Editing a nanobody against the bacterial protein CspD

A tryptophan lies exposed on a β-strand of the bacterial cold shock-like protein CspD, near a group of phenylalanines and several lysines. This surface was the target for a nanobody of 125 residues. All structures and outcomes here were computed, so the effects on binding are predictions, however plausible they seem.

Target sequence: MQTGKVKWFNNAKGFGFIIADEGPDEDLFAHYSAIQTDGYKSLKAGQLVKFETTPGPKGVHAVNIVPL

Starting nanobody: QVQLVESGGGVVQTGDSLMLSCTVSGHTRYILALGWFRQTPRKQREFVAAIEVYIDSLIYGNSVKGRFTVSRDNAKNMVYLRMNSLKPEDTAVYFCAVKLPHSEADFGVEDFDYWGQGTQVTVSS

Co-folded model of the target and the binder:
Amino acid sequence: MQTGKVKWFNNAKGFGFIIADEGPDEDLFAHYSAIQTDGYKSLKAGQLVKFETTPGPKGVHAVNIVPL
Amino acid sequence: QVQLVESGGGVVQTGDSLMLSCTVSGHTRYILALGWFRQTPRKQREFVAAIEVYIDSLIYGNSVKGRFTVSRDNAKNMVYLRMNSLKPEDTAVYFCAVKLPHSEADFGVEDFDYWGQGTQVTVSS
Repeated sequence: MQTGKVKWFNNAKGFGFIIADEGPDEDLFAHYSAIQTDGYKSLKAGQLVKFETTPGPKGVHAVNIVPL
Repeated sequence: QVQLVESGGGVVQTGDSLMLSCTVSGHTRYILALGWFRQTPRKQREFVAAIEVYIDSLIYGNSVKGRFTVSRDNAKNMVYLRMNSLKPEDTAVYFCAVKLPHSEADFGVEDFDYWGQGTQVTVSS
């Protein structure tokens, strides 16, 4: 698992992007279903997170996202 | 580093249909939205339609809703605008545009990062 920060997240649309603390400066797609919380699945700009990455045709996706 | 080339413009009659195409090339990963805008002389570019790539959402401007359809072909890196029931008011230069994930801002002209050179559509009365 790696760490990063939420760039922005649209709670109404259920997606946003994460920037990893280390590695390439690329936008990592974050869908609300990848957020690992017990309650309402949301993120906000600047939120610190742990996550994993998986490649995709539209770019790298963040998965197993844990708000810190 | 995204290049956009529109095609399919021309002169048509009121009530006709026309399909515009846009070839998207270069660094095409991480595209947030693919859009169409149009511009008449002395006016700002007007939003026409867009695809939100990650959620496959289609968005239309009020003046074209129900008449125009935006779509894409990922295998060919193409985006399309099918225009039905064309009116003289649809006469404009049509631009294809790409939005990157810099912000969650809406679909205004200032929110898109790369633009094509445009293709003219002229609808005769």

Residues are numbered sequentially along each chain, without an antibody numbering scheme. In the starting model, the binder's L32 in CDR1 lay against target W8, F15 and F17, while Y30 reached the target loops around E26 and K58. CDR2 met target K13, K58 and the phenylalanines, and CDR3 ran past target K7 and W8. Each variant was built from, and compared with, the best design so far, called the reference.

1. According to the model, Y54->R with I55->V probably lowered affinity for the target. In the binder's CDR2, Y54 had rested against target F17, F29 and K58 and hydrogen-bonded to the K58 backbone, while I55 touched target F15. The variant could not be placed reliably on the target. Arginine brought a positive charge near a lysine, and valine offered less hydrophobic reach. Either could have been responsible, and both were discarded.

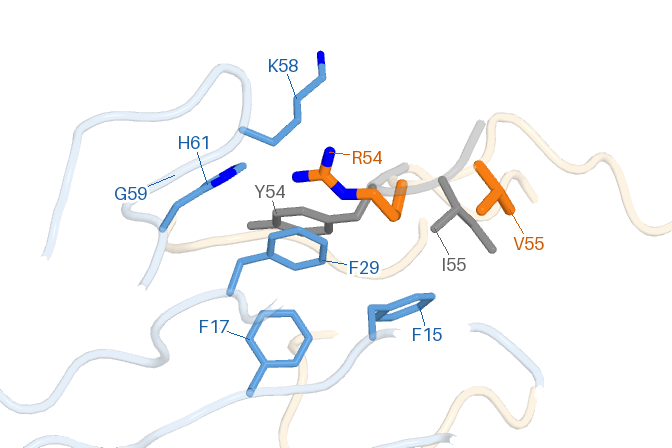
Binder edits Y54->R and I55->V near target F15, F17, F29 and K58, with old side chains in gray, new ones in orange and target residues in blue. The close-ups each come from a single predicted structure, whose polar contacts are dashed; the description keeps to bonds found in a majority of the models.

2. When A105->P was assessed, the variant was predicted to bind more strongly than the reference. The alanine in CDR3 had made no lasting contact, whereas proline settled against target W8 and K13. A proline ring suits the face of an aromatic side chain and also restricts its own backbone, so it may have both added contact and steadied the loop. This variant became the reference.

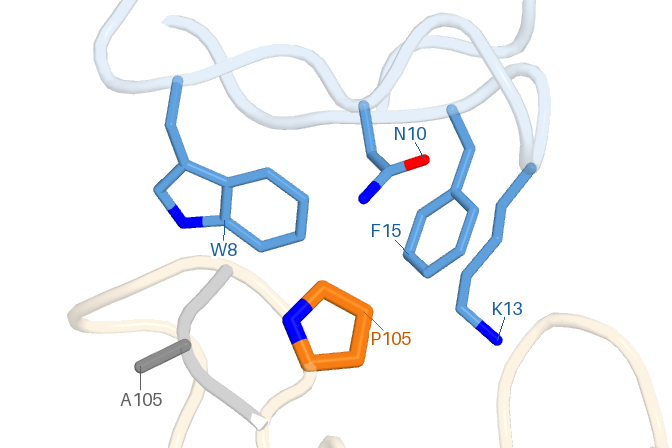
Binder edit A105->P beside target W8, N10, K13 and F15, with the old binder laid onto the new pose.

3. For E52->D, the computed result was a large regression from the reference. The binder's E52, in CDR2, had lain along target K13 and formed a salt bridge with it. With aspartate, no dependable pose emerged. The charge was unchanged but the side chain was one methylene shorter, which suggests that the pairing depended on reach. Glutamate was retained.

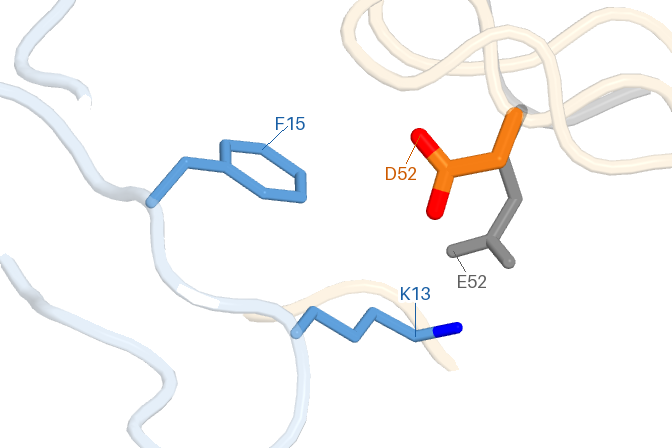
Binder edit E52->D near target K13 and F15.

4. The Y30->N variant had a much higher predicted affinity than the reference. The CDR1 tyrosine had hydrogen-bonded to target E26 and touched G59. Asparagine instead fitted against target D27 and hydrogen-bonded to its backbone, while its own main chain bonded to that of target K58, as position 30 had done in the starting model. A short amide apparently suited the space between these loops better than a bulky ring. The edit was carried forward.

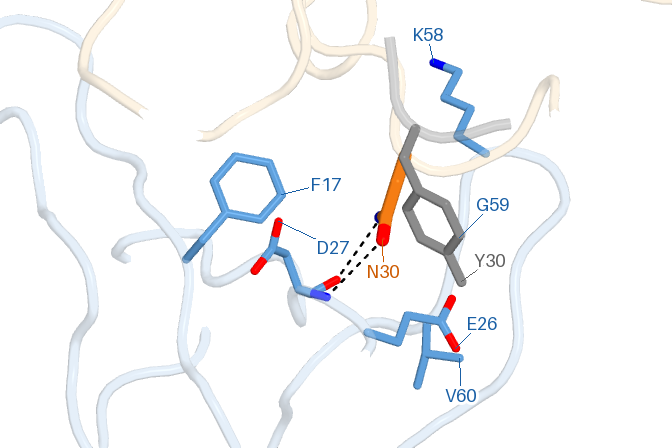
Binder edit Y30->N among target E26, D27, K58 and G59.

5. Judged against the reference, S103->F diminished predicted binding. Serine in CDR3 had only grazed target W8, and phenylalanine did no more. Elsewhere, binder P101 gained a backbone hydrogen bond to target K7, but N30 no longer nestled against target D27. The salt bridge from binder D56 to target K58 also disappeared, and the binder's framework R72 came close to that like-charged lysine. The ring seemed to disturb the fit without finding a partner, and serine stayed.

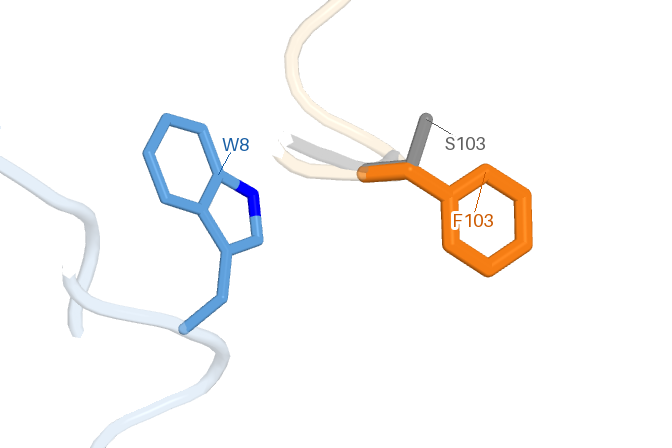
Binder edit S103->F beside target W8.

6. Taken together, Y54->F and V109->P appeared to favor binding in the model. Phenylalanine gave up the tyrosine's hydrogen bond to the target K58 backbone, kept the contacts with F17, F29 and K58, and added G59. Binder I55 now reached target F29, although N30 lost its close fit against target D27. Position 109 in CDR3 had no persistent contact before or after. A nonpolar ring may have suited the aromatic patch, or proline may have stiffened CDR3, but the two effects were not separated. Both edits entered the reference.

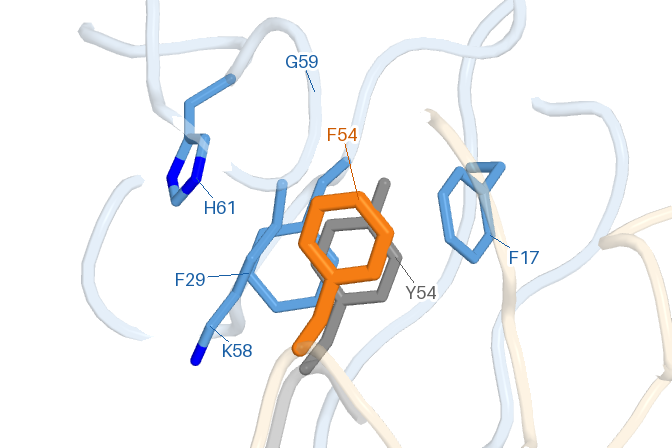
Binder edit Y54->F against target F17, F29, K58 and G59.

7. According to the model, R29->L probably left affinity about the same. The CDR1 arginine had hydrogen-bonded to the backbone of target G56 and touched G59, while leucine leaned on target K58 instead. One modest set of contacts seems to have replaced another, and the reference kept its arginine.

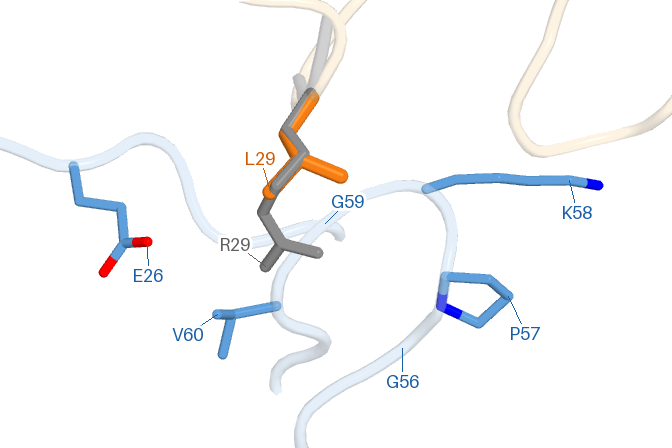
Binder edit R29->L beside target G56, K58 and G59.

8. With A33->I and P105->D, the variant was expected to bind less strongly than the reference. Position 33 in CDR1 made no regular contact as either residue. Binder P105 had by now been lying against target W8, N10, K13 and F15, and aspartate exchanged all this for a salt bridge to K13. Binder E52 also lost its packing against target K13, as did I55 against target F29. The new charge pair was probably poor payment for the proline's fit, though isoleucine may have contributed. Neither edit was kept.

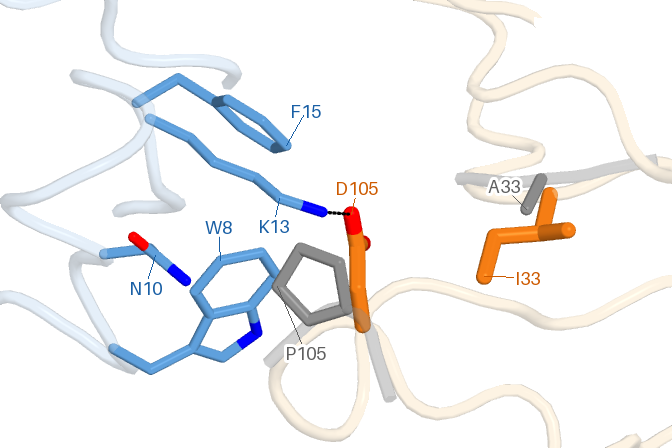
Binder edits P105->D and A33->I, shown with target W8, N10, K13 and F15.

9. For R29->T with F54->V, the prediction was a severe setback, and the model found no trustworthy pose. In the reference, binder R29 had met target G56 and G59, and F54 had spanned target F17, F29, K58 and G59. Valine is hydrophobic but much too small to cover the same area. Since leucine had been tolerated at position 29, the missing ring was the likelier cause, although this pair alone could not establish it. The reference stood.

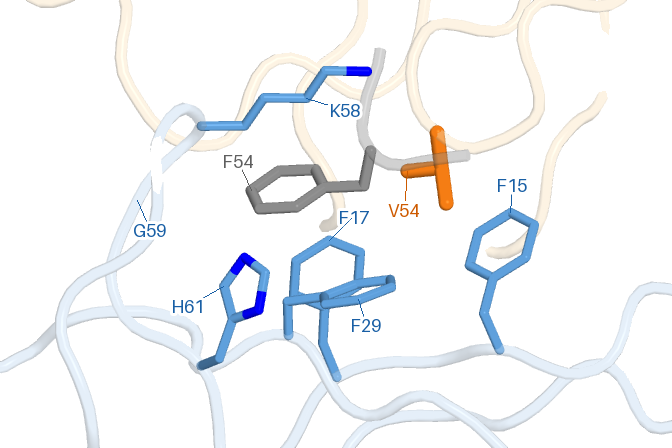
Binder edit F54->V near target F17, F29, K58 and G59.

10. The H102->P variant had a far lower predicted affinity than the reference. The CDR3 histidine had only brushed target K7 and W8, yet the proline variant had no convincing placement. Such light contacts did not explain the loss. Proline removes a backbone NH and limits backbone angles, so it may have distorted the stretch between binder P101 and S103 that followed the target strand. Histidine remained.

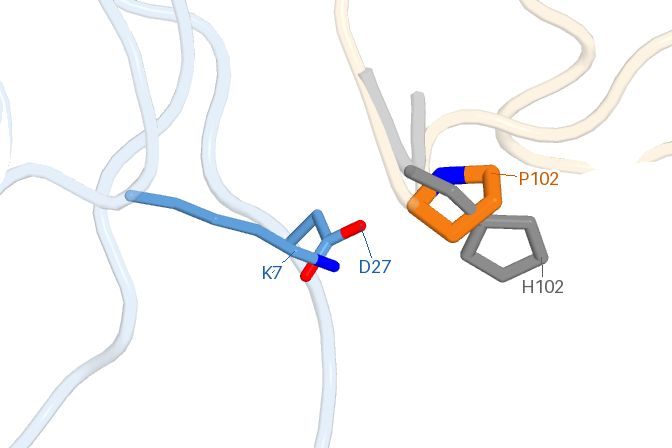
Binder edit H102->P near target K7 and D27.

11. Judged against the reference, D106->A made no clear difference to predicted binding. Neither residue at this CDR3 position held a contact with the target, consistent with a charge that lay outside the interface. The edit was not adopted.

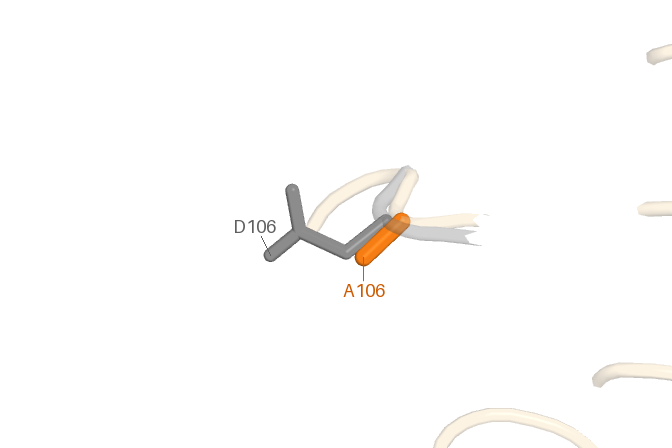
Binder edit D106->A, with no target residue close enough to be drawn.

12. On its own, F107->Y appeared neutral for binding in the model. This CDR3 ring stayed clear of the target with or without the hydroxyl. Binder F54 picked up a contact with target H61, but with no evident benefit, and the reference was unchanged.

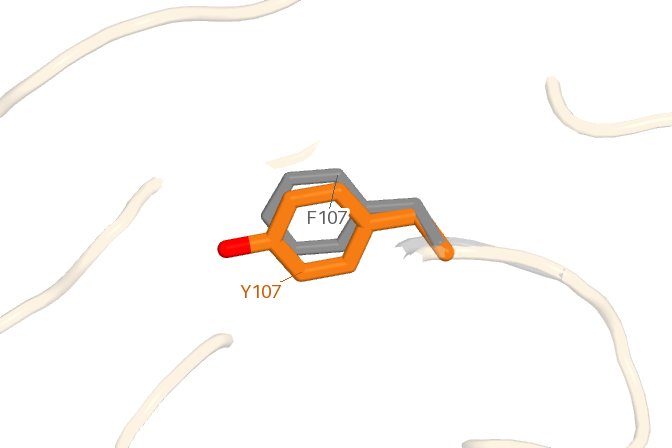
Binder edit F107->Y, with no target residue near enough to show.

13. According to the model, combining D106->A and F107->Y probably did not alter affinity. Both positions again stayed off the target, and binder F54 again touched target H61. The two individually neutral edits showed no sign of cooperating, and the pair was set aside.

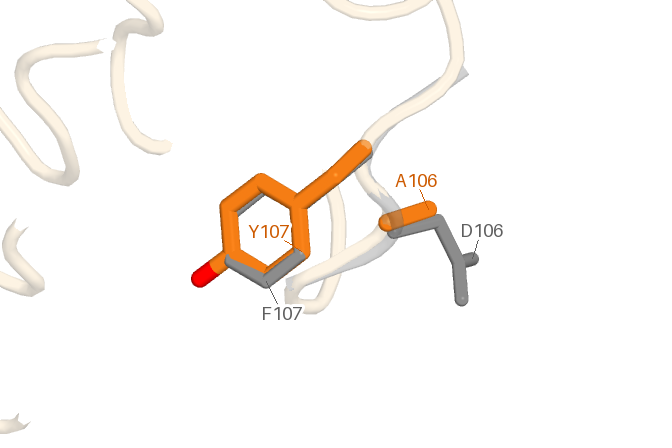
Binder edits D106->A and F107->Y, with no target residue within drawing range.

14. When S103->R was assessed, the variant was predicted to bind more weakly than the reference. Binder S103 by now formed a backbone hydrogen bond with target W8. Arginine lost that bond and merely skimmed the tryptophan, while binder P105 parted from target F15. As with phenylalanine, a large side chain seemed to unsettle the fit while offering little in return. Serine was kept.

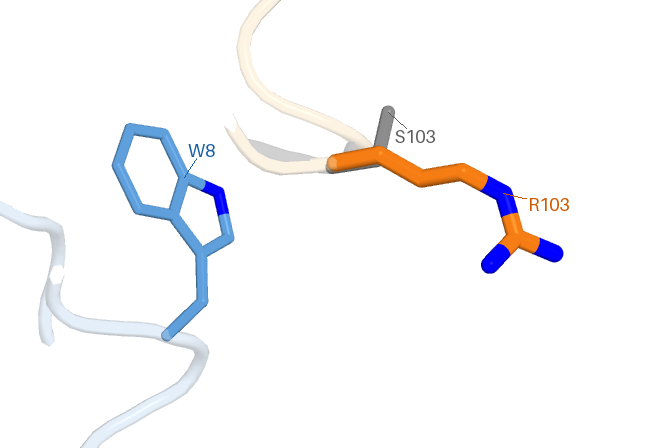
Binder edit S103->R beside target W8.

15. For N30->Q with D56->E, the computed result was a steep decline from the reference. Each edit lengthened a side chain by one methylene. Glutamine kept the hydrogen bond to the target D27 backbone and reached V60 and G59, but lost the contact with E26 and the main-chain bond to K58. In CDR2, glutamate preserved the salt bridge to target K58 and also lay against it. Binder F54 gained target H61, but R29 lost its bond to the target G56 backbone, and V53 its backbone bond to target K58. The extra length may have pushed that target loop out of register, though neither edit could be blamed alone. Both were dropped.

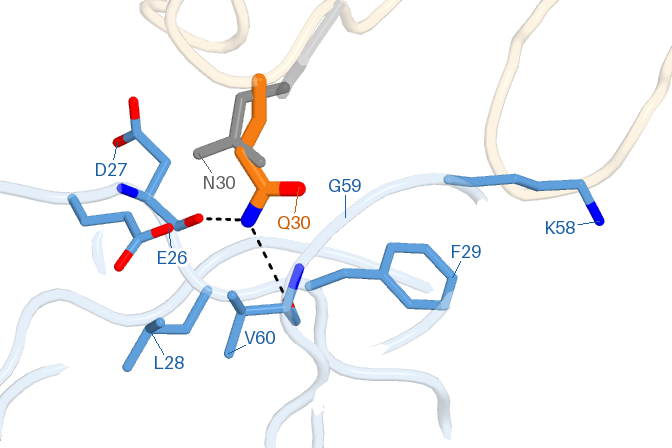
Binder edit N30->Q among target E26, D27, K58, G59 and V60.

16. The variant carrying L32->V and S103->W had a much lower predicted affinity than the reference. In CDR1, leucine had touched target W8, F15 and F17, whereas the shorter valine reached only the phenylalanines. Tryptophan at 103 lost the backbone bond to target W8 and scarcely met that residue. Binder F54 also drew away from target G59, and I55 from target F29. Reduced hydrophobic cover and added bulk could both have contributed, and neither edit was retained.

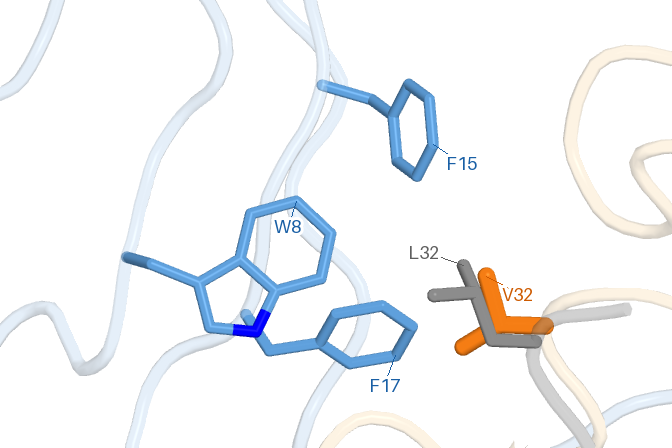
Binder edit L32->V against target W8, F15 and F17.

17. Judged against the reference, R29->T left predicted binding essentially unchanged. Like leucine, threonine traded the arginine's contacts with target G56 and G59 for one with K58. The edit was not adopted, but its neutrality pointed to F54->V as the main cause of the loss in variant 9.

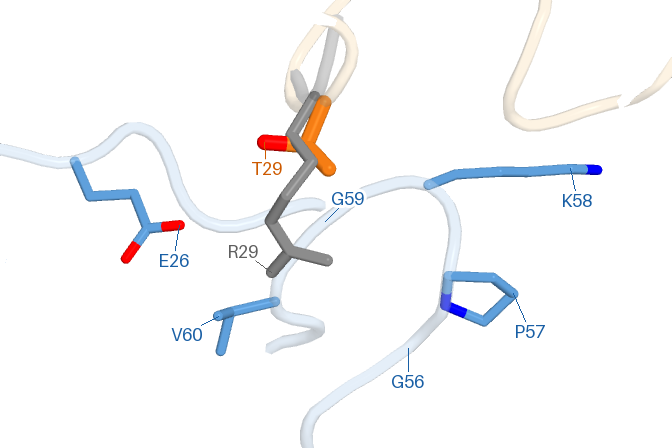
Binder edit R29->T beside target G56, K58 and G59.

18. On its own, E104->G appeared to disfavor binding strongly in the model. The CDR3 glutamate had lain against target W8 and N10 and hydrogen-bonded to N10. Glycine kept only a faint touch on W8. Binder S103 also lost its backbone bond to target W8, and P105 slipped away from target K13 and F15. The glutamate therefore seemed to hold its neighbors in place as well as make contacts of its own, and it was retained.

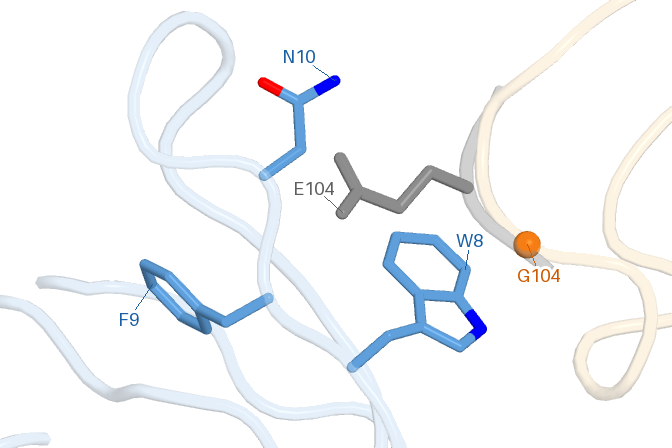
Binder edit E104->G near target W8, F9 and N10.

19. According to the model, E104->T probably lowered affinity sharply. Threonine kept none of the glutamate's contacts with target W8 and N10, and binder P105 again left target K13 and F15. Because threonine is far less flexible than glycine, loop flexibility alone was an unlikely explanation for both results. What both residues lacked was the glutamate's reach and carboxylate. The reference stood.

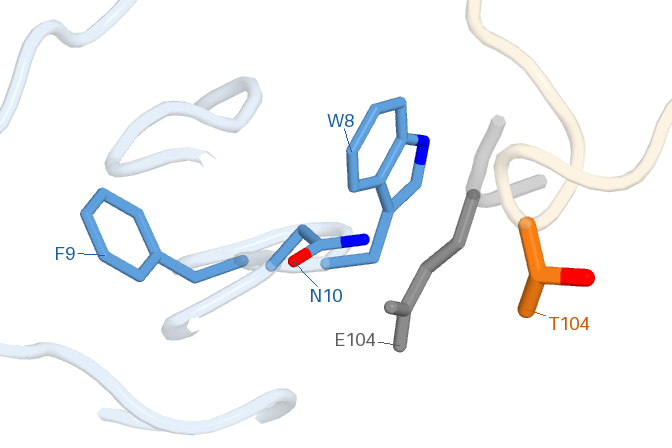
Binder edit E104->T near target W8, F9 and N10.

The best design overall was variant 6, which carried Y30->N, Y54->F, A105->P and V109->P. It was predicted to bind far better than the starting nanobody, and its interface was modelled with confidence.

Final nanobody: QVQLVESGGGVVQTGDSLMLSCTVSGHTRNILALGWFRQTPRKQREFVAAIEVFIDSLIYGNSVKGRFTVSRDNAKNMVYLRMNSLKPEDTAVYFCAVKLPHSEPDFGPEDFDYWGQGTQVTVSS

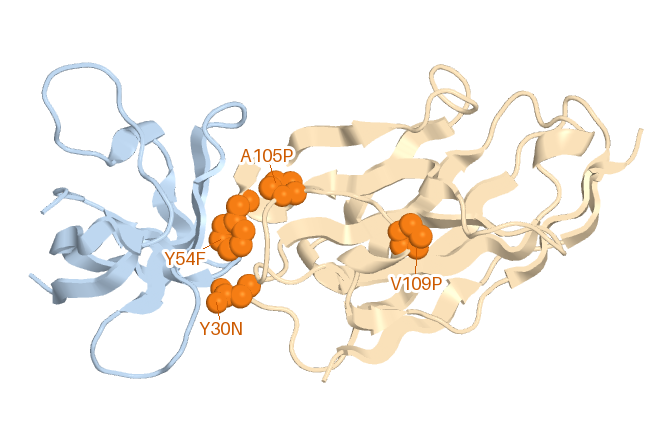
The whole final complex, with the target in pale blue, the binder in pale orange and the side chains that differ from the start as orange spheres.

The predictions favored a binder that covered the target's aromatic strands with closely fitting nonpolar groups: leucine at 32 against W8, F15 and F17, an aromatic ring at 54 against F17 and F29, isoleucine at 55 against F15 and F29, and proline at 105 against W8 and its neighbors. Around this patch, they favored polar side chains of the proper length. These were long glutamates at 52 and 104 for target K13 and N10, and a short asparagine at 30 for the target D27 backbone. Aspartate at 56 paired with target K58, while the main chain at binder positions 30, 53, 101 and 103 supplied further hydrogen bonds.

The predictions argued against shortening the side chains at 52, 54 or 104, adding bulk at 103, or placing proline at 102. Valine at 32, aspartate at 105 and longer residues at 30 and 56 were also suspect, though each was tested only alongside another edit. Positions 29, 106 and 107 tolerated the substitutions tried but offered no predicted gain.